User: Which surface of the phosphocarrier protein HPr does this nanobody cover?
Target HPr, from Actinomycetes: MAERRVKVGSSVGLHARPANLFCSAAKQQPAKVTIGTADGERGPVDAASILSVMGLGVRSGEEVVLTSSDDADGETAVATLADLLVRDLDSAPA
Starting nanobody: QVQLQESGGGVVGPGGSLRLACAFSGRTSGIYAIAWFRQTPGEERDFVAAIILSGGSTSYGDFVEGRFTITRDNAKNTVNLQMNFLKPEDTADYYCAALIRIRSGIYEFYWGQGTQVTVSS

Predicted starting complex, target first:
Amino acid sequence: MAERRVKVGSSVGLHARPANLFCSAAKQQPAKVTIGTADGERGPVDAASILSVMGLGVRSGEEVVLTSSDDADGETAVATLADLLVRDLDSAPA
Amino acid sequence: QVQLQESGGGVVGPGGSLRLACAFSGRTSGIYAIAWFRQTPGEERDFVAAIILSGGSTSYGDFVEGRFTITRDNAKNTVNLQMNFLKPEDTADYYCAALIRIRSGIYEFYWGQGTQVTVSS
Repeated sequence: MAERRVKVGSSVGLHARPANLFCSAAKQQPAKVTIGTADGERGPVDAASILSVMGLGVRSGEEVVLTSSDDADGETAVATLADLLVRDLDSAPA
Repeated sequence: QVQLQESGGGVVGPGGSLRLACAFSGRTSGIYAIAWFRQTPGEERDFVAAIILSGGSTSYGDFVEGRFTITRDNAKNTVNLQMNFLKPEDTADYYCAALIRIRSGIYEFYWGQGTQVTVSS
């Protein structure tokens, strides 16, 4: 499976506004992505589902795991979303 | 426009219960979900709970730990948040929000005015 581990770079974690930006990006990917906490305690959930993502309660600096299909589309999807999450979404262009 | 009115806030001791209500009205046909958030001074709003109006699926923030229950009264256009086993850290302004679909996977948040919940020993 295509997989990336990333620490969330947002200074306020994956709350309503950063979650909306992340989920919008996830919807645009060529493959479905799931997200969960790296310790396995929460998730995985559909990365395009804003309610599920917000329900994870991901904090600033917390490590998450992105997972997708084992093909080029899945690799692109997890790489794109991981790059987005490592950034400070509160100061990122909309 | 959609209009939201929160009620049910107040002061309670630790371990107590409160029931919040969110009455929604106006242009309600586009609402995907009704959600509760909470905010303490100087902090971002934290997700508490949501209910998808189609089908009634619910979601909860991690800190809820099974203590809160969100329900919808379809006949009254009201969403309720039953809060049990309240802790001092639950002290916050609680906001109702309507999530209205702008396009696939993207939502606009419409907020109520908030209701204060205070849990003090």

Expert: It covers a largely helical, hydrophobic patch formed by HPr's A16, I50, L51 and M54, with N20 alongside. Both the structures and the changes in binding are computed, not measured. Numbering is sequential along each chain, with no antibody scheme, and every replacement is in the nanobody.

User: Assume S59T/Y107S is introduced. Is binding predicted to drop?

Expert: Yes, it is predicted to drop. In CDR2, S59 hydrogen-bonds to the backbone of HPr's L51, while Y107 in CDR3 rests on HPr's I50 and bonds through its backbone to HPr's N20. The candidate has no reliable pose, so losing the ring is only a possible cause.

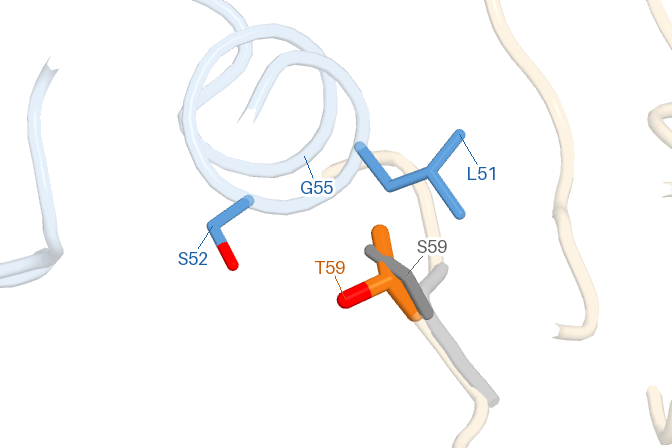
S59T overlaid on the earlier pose near HPr's L51, S52 and G55, with the old side chain gray, the new orange and target residues blue. In every panel, a dashed line is a polar contact in that particular model; the text follows the consensus of the predictions, so the two can differ.

User: What is the predicted effect of Y32F/F109P?

Expert: Negative. Y32 in CDR1 touches HPr's L51, and F109 in CDR3 touches HPr's A16. One loses a hydroxyl and the other its aromatic ring, but without a dependable pose neither can be singled out.

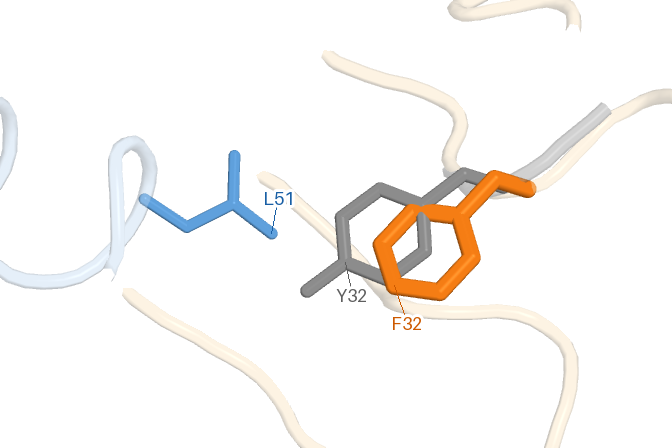
Y32F overlaid on the earlier pose beside HPr's L51.

User: Assess whether I52W/F109L damages binding.

Expert: It does; predicted binding suffers. I52 in CDR2 leans on HPr's L51, where tryptophan may be too bulky, and leucine may cover HPr's A16 less well than F109. The candidate's placement is uncertain.

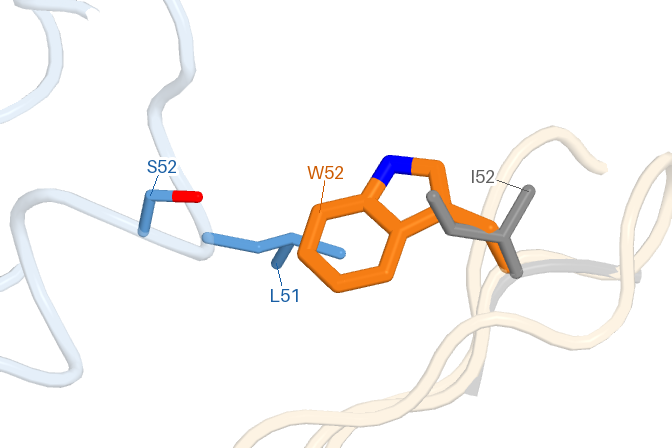
I52W overlaid on the earlier pose near HPr's L51 and S52.

User: Is binding diminished in S59I/F109W?

Expert: Yes, in the prediction. Isoleucine lacks S59's hydroxyl, and tryptophan puts a larger ring where F109 meets HPr's A16. No clear binding arrangement emerges to show which matters.

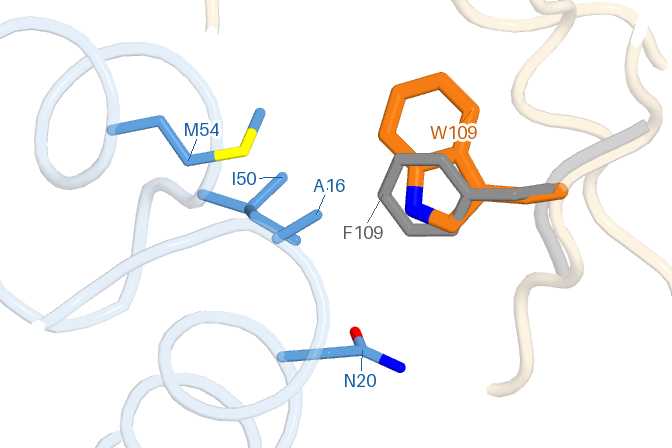
F109W overlaid on the earlier pose near HPr's A16, N20, I50 and M54.

User: Does Y32R/Y107W sacrifice binding strength?

Expert: Yes, predicted strength is sacrificed. The tyrosines lie against HPr's L51 and I50, which may suit neither a charge nor a wider ring. With no trustworthy pose, the starting design remains the running best.

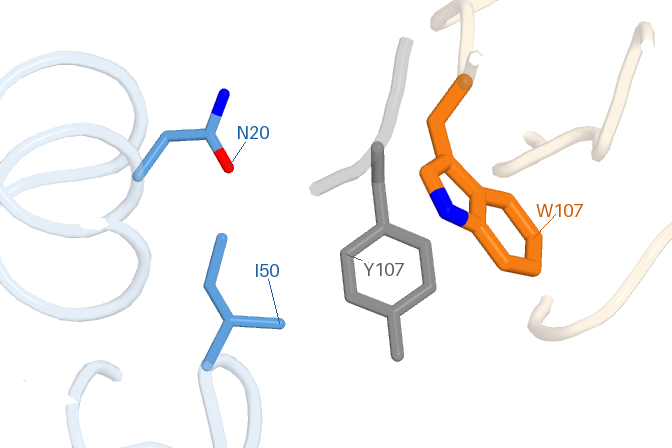
Y107W overlaid on the earlier pose near HPr's N20 and I50.

User: Does G105S/I106L reduce affinity?

Expert: No, it raises predicted affinity and becomes the running best. Both original CDR3 residues only graze HPr. S105 now settles against HPr's S24 and K27, while L106 brushes HPr's L21 as well as N20 and S24. Fuller coverage of this helix may explain the gain.

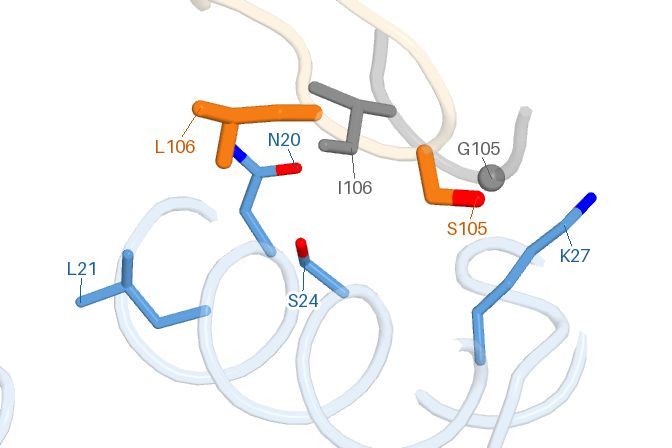
G105S/I106L beside HPr's N20, L21, S24 and K27.

User: Suppose I52E/S59N comes next. Is binding predicted to drop?

Expert: No, it is predicted to rise, and both replacements carry forward. Both positions still touch HPr's L51, and the nanobody's Y32 regains its contact there. However, the hydrogen bond to that leucine's backbone disappears, as does a salt bridge between framework E44 and HPr's R59. The contacts do not readily explain the improvement.

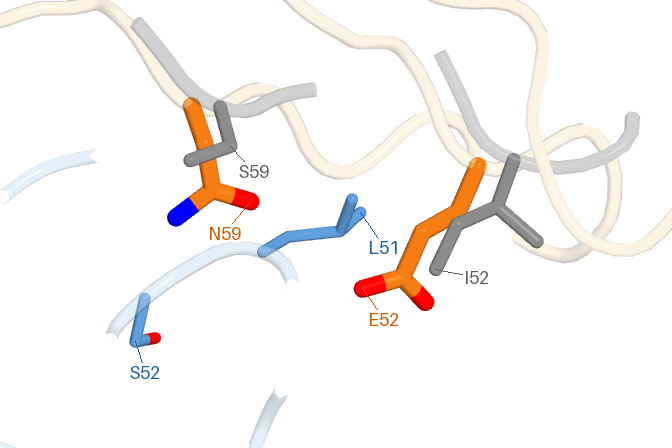
I52E/S59N beside HPr's L51 and S52.

User: What is the predicted effect of Y32I/Y107T?

Expert: Strongly negative. Short, branched side chains replace the rings on HPr's L51 and I50, and the candidate has no convincing pose. They may be unable to reach across the hydrophobic patch.

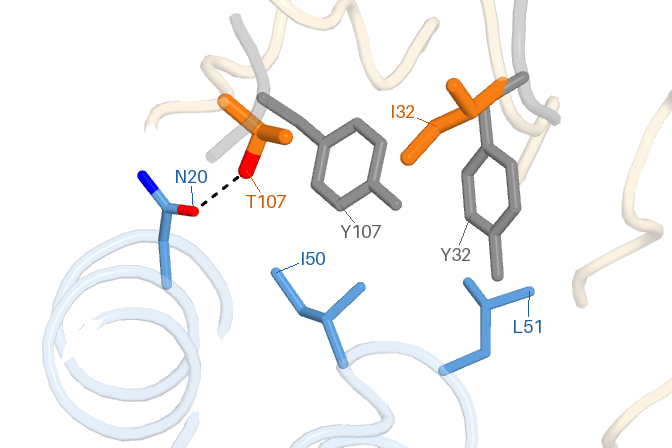
Y32I/Y107T with HPr's N20, I50 and L51.

User: Assess whether L99D/F109M damages binding.

Expert: It does; predicted binding suffers badly. L99 in CDR3 skims HPr's I50 and L51, and F109 here spans HPr's A16, N20, I50 and M54. The new pose is unresolved, but a charge beside nonpolar residues and the loss of a broad ring could each be costly.

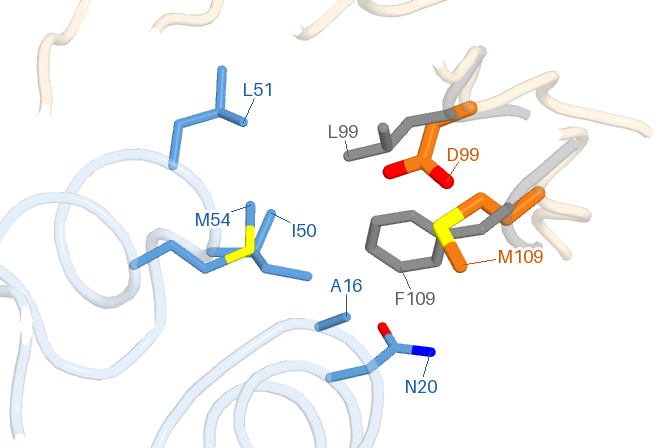
L99D/F109M overlaid on the earlier pose near HPr's A16, N20, I50, L51 and M54.

User: Is binding diminished in R103P?

Expert: No, it is predicted to be enhanced, giving a new running best. Neither residue makes lasting contact with HPr, but neighboring S104 gains a backbone hydrogen bond to HPr's S24. Proline restricts backbone motion, so it may hold CDR3 in a useful shape.

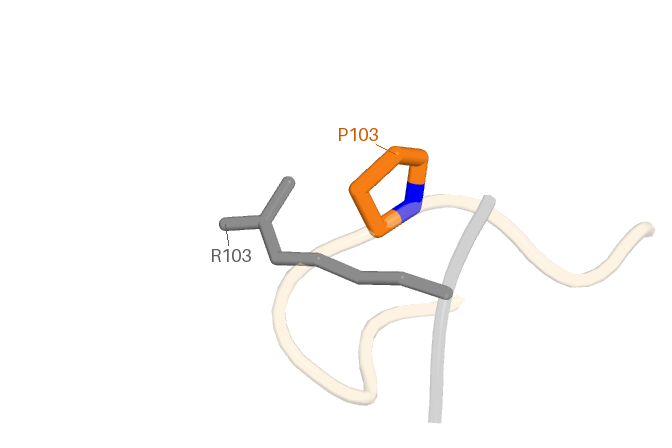
R103P, with no target residue close enough to be drawn.

User: Does Y32H/N59L sacrifice binding strength?

Expert: Yes, predicted strength falls. L59 touches HPr's S52 as well as L51, and the nanobody's F109 picks up HPr's M54, but H32 loses the tyrosine's hold on HPr's L51. That loss may outweigh the additions.

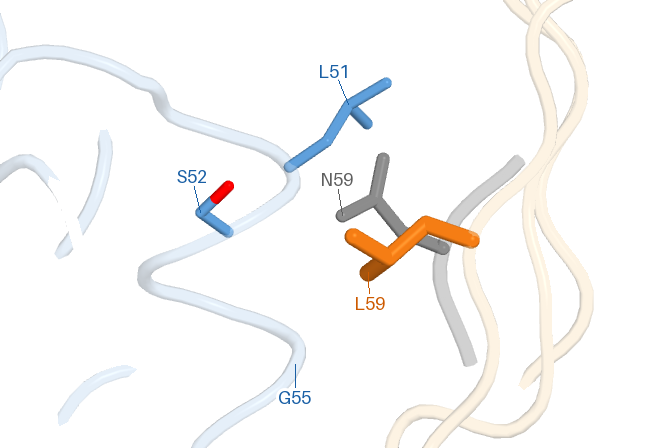
N59L beside HPr's L51, S52 and G55.

User: Does R101P/S105N reduce affinity?

Expert: No, predicted affinity rises, and this candidate becomes the running best. R101 in CDR3 puts a positive charge near HPr's K27, whereas P101 has no steady contact. N105 meets HPr's S24 and K27 just as serine does. Relief of repulsion is a plausible explanation, though the replacements are not tested separately.

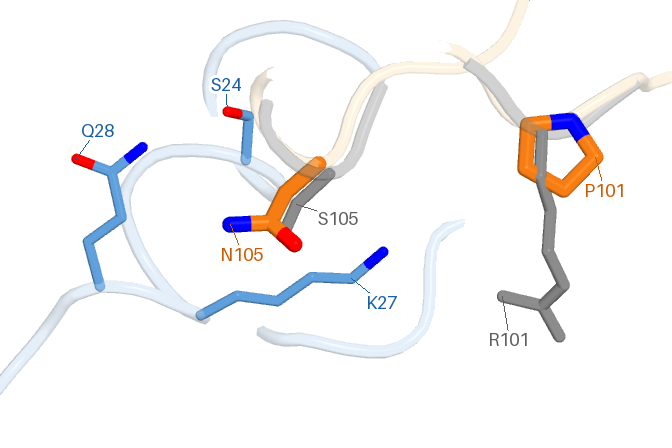
R101P/S105N near HPr's S24, K27 and Q28.

User: Assume N105F/L106I is introduced. Is binding predicted to drop?

Expert: Yes, it is predicted to drop. F105 extends beyond HPr's S24 and K27 to Q28, and I106 keeps leucine's contacts with HPr's N20, L21 and S24. No contact is lost, so the cause is unclear.

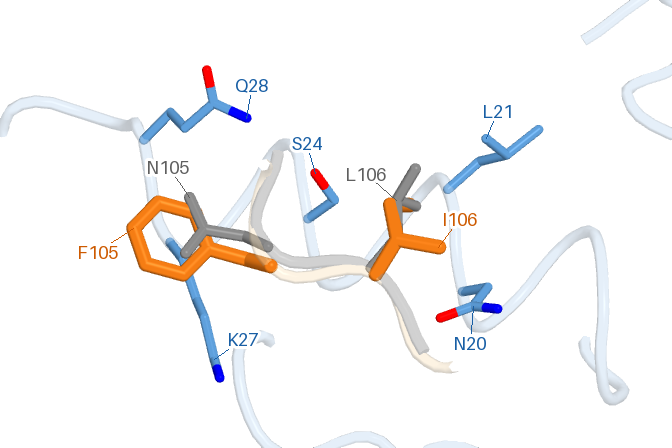
N105F/L106I beside HPr's N20, L21, S24, K27 and Q28.

User: And the predicted effect of L99K/S104G?

Expert: Strongly negative, with no credible pose. Lysine brings a charge where L99 skirts HPr's I50 and L51. Glycine may loosen the loop where S104's backbone bonds to HPr's S24.

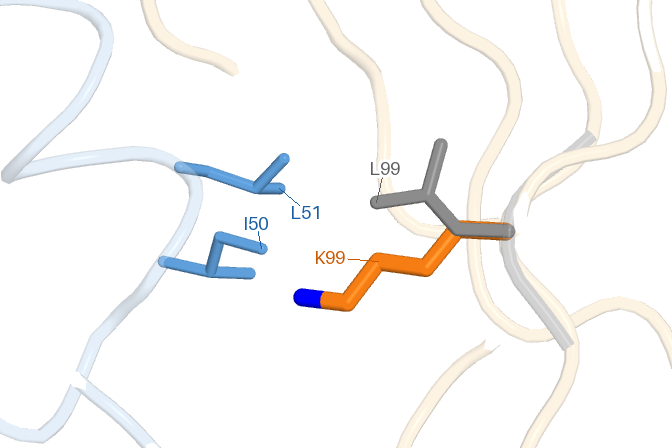
L99K overlaid on the earlier pose near HPr's I50 and L51.

User: Assess whether N105L damages binding.

Expert: It doesn't; predicted binding is about level, and the running best keeps N105. Leucine retains HPr's S24 and K27 and adds Q28. Extra hydrophobic reach seems to earn little on this polar stretch.

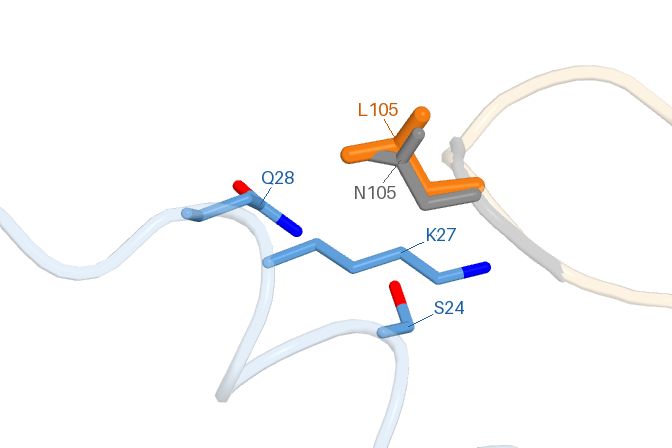
N105L beside HPr's S24, K27 and Q28.

User: Is binding diminished in Y32S/E52Y?

Expert: Yes, the prediction falls sharply. Y52 touches HPr's L51 as glutamate does, but S32 no longer reaches it. A ring in CDR2 apparently cannot make up for the one lost from CDR1, or may itself fit poorly.

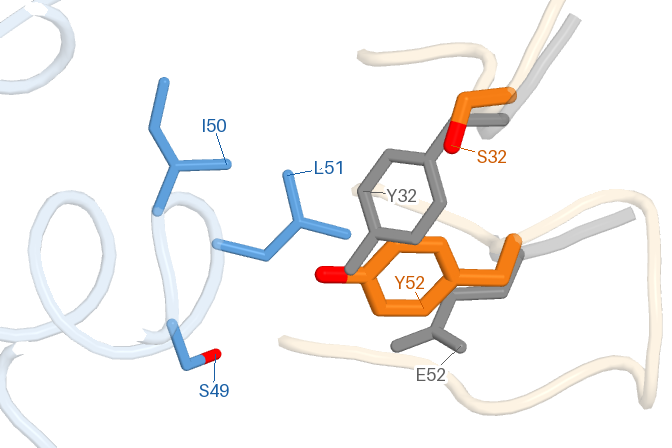
Y32S/E52Y near HPr's S49, I50 and L51.

User: Does S104D sacrifice binding strength?

Expert: No, predicted strength is roughly preserved, and the running best keeps S104. The hydrogen bond to HPr's S24 survives, presumably because it uses the nanobody's backbone, which aspartate supplies equally well.

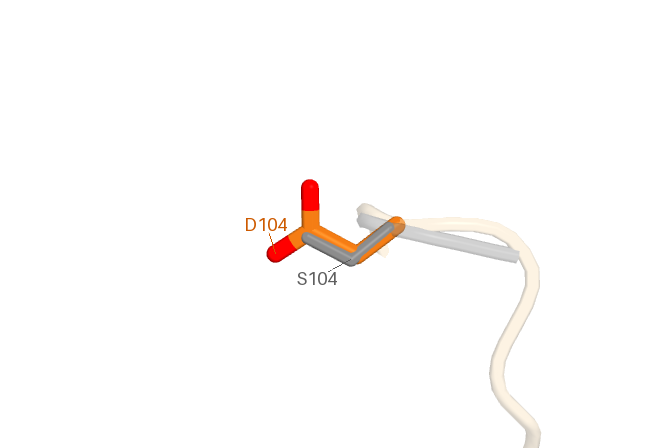
S104D, with no target residue close enough to be drawn.

User: Which design is best overall?

Expert: The one carrying I52E/S59N/R101P/R103P/G105N/I106L. It is predicted to bind far better than the start, with moderate confidence in its interface.
Final nanobody: QVQLQESGGGVVGPGGSLRLACAFSGRTSGIYAIAWFRQTPGEERDFVAAIELSGGSTNYGDFVEGRFTITRDNAKNTVNLQMNFLKPEDTADYYCAALIPIPSNLYEFYWGQGTQVTVSS

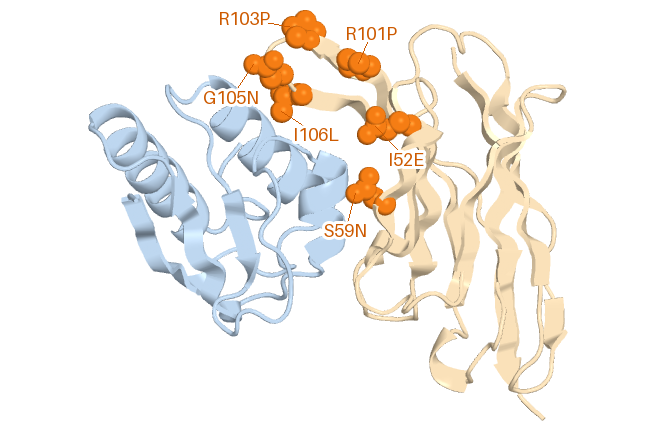
The final complex, with HPr pale blue, the nanobody pale orange and side chains that differ from the start as orange spheres.

User: What does this target want from a binder?

Expert: The predictions favor a covered hydrophobic patch. The nanobody's Y32, A33, A50, E52 and N59 surround HPr's L51, its Y107 and F109 cover HPr's I50 and A16, and its framework F37 and F47 meet HPr's M54. Keep the aromatics at 32, 107 and 109 and the leucine at 99. Every candidate that changes one fares worse, although always with a second replacement that could share the blame.

At the edges, the predictions favor polar partners: the nanobody's N59 hydrogen-bonds to HPr's S52, and its D62 forms a salt bridge with HPr's R59. CDR3 does well with prolines at 101 and 103, a backbone hydrogen bond from 104, a modestly sized residue at 105 and leucine at 106. Avoid positive charge near HPr's K27, charge at nanobody position 99, and bulk added merely to touch more of the target.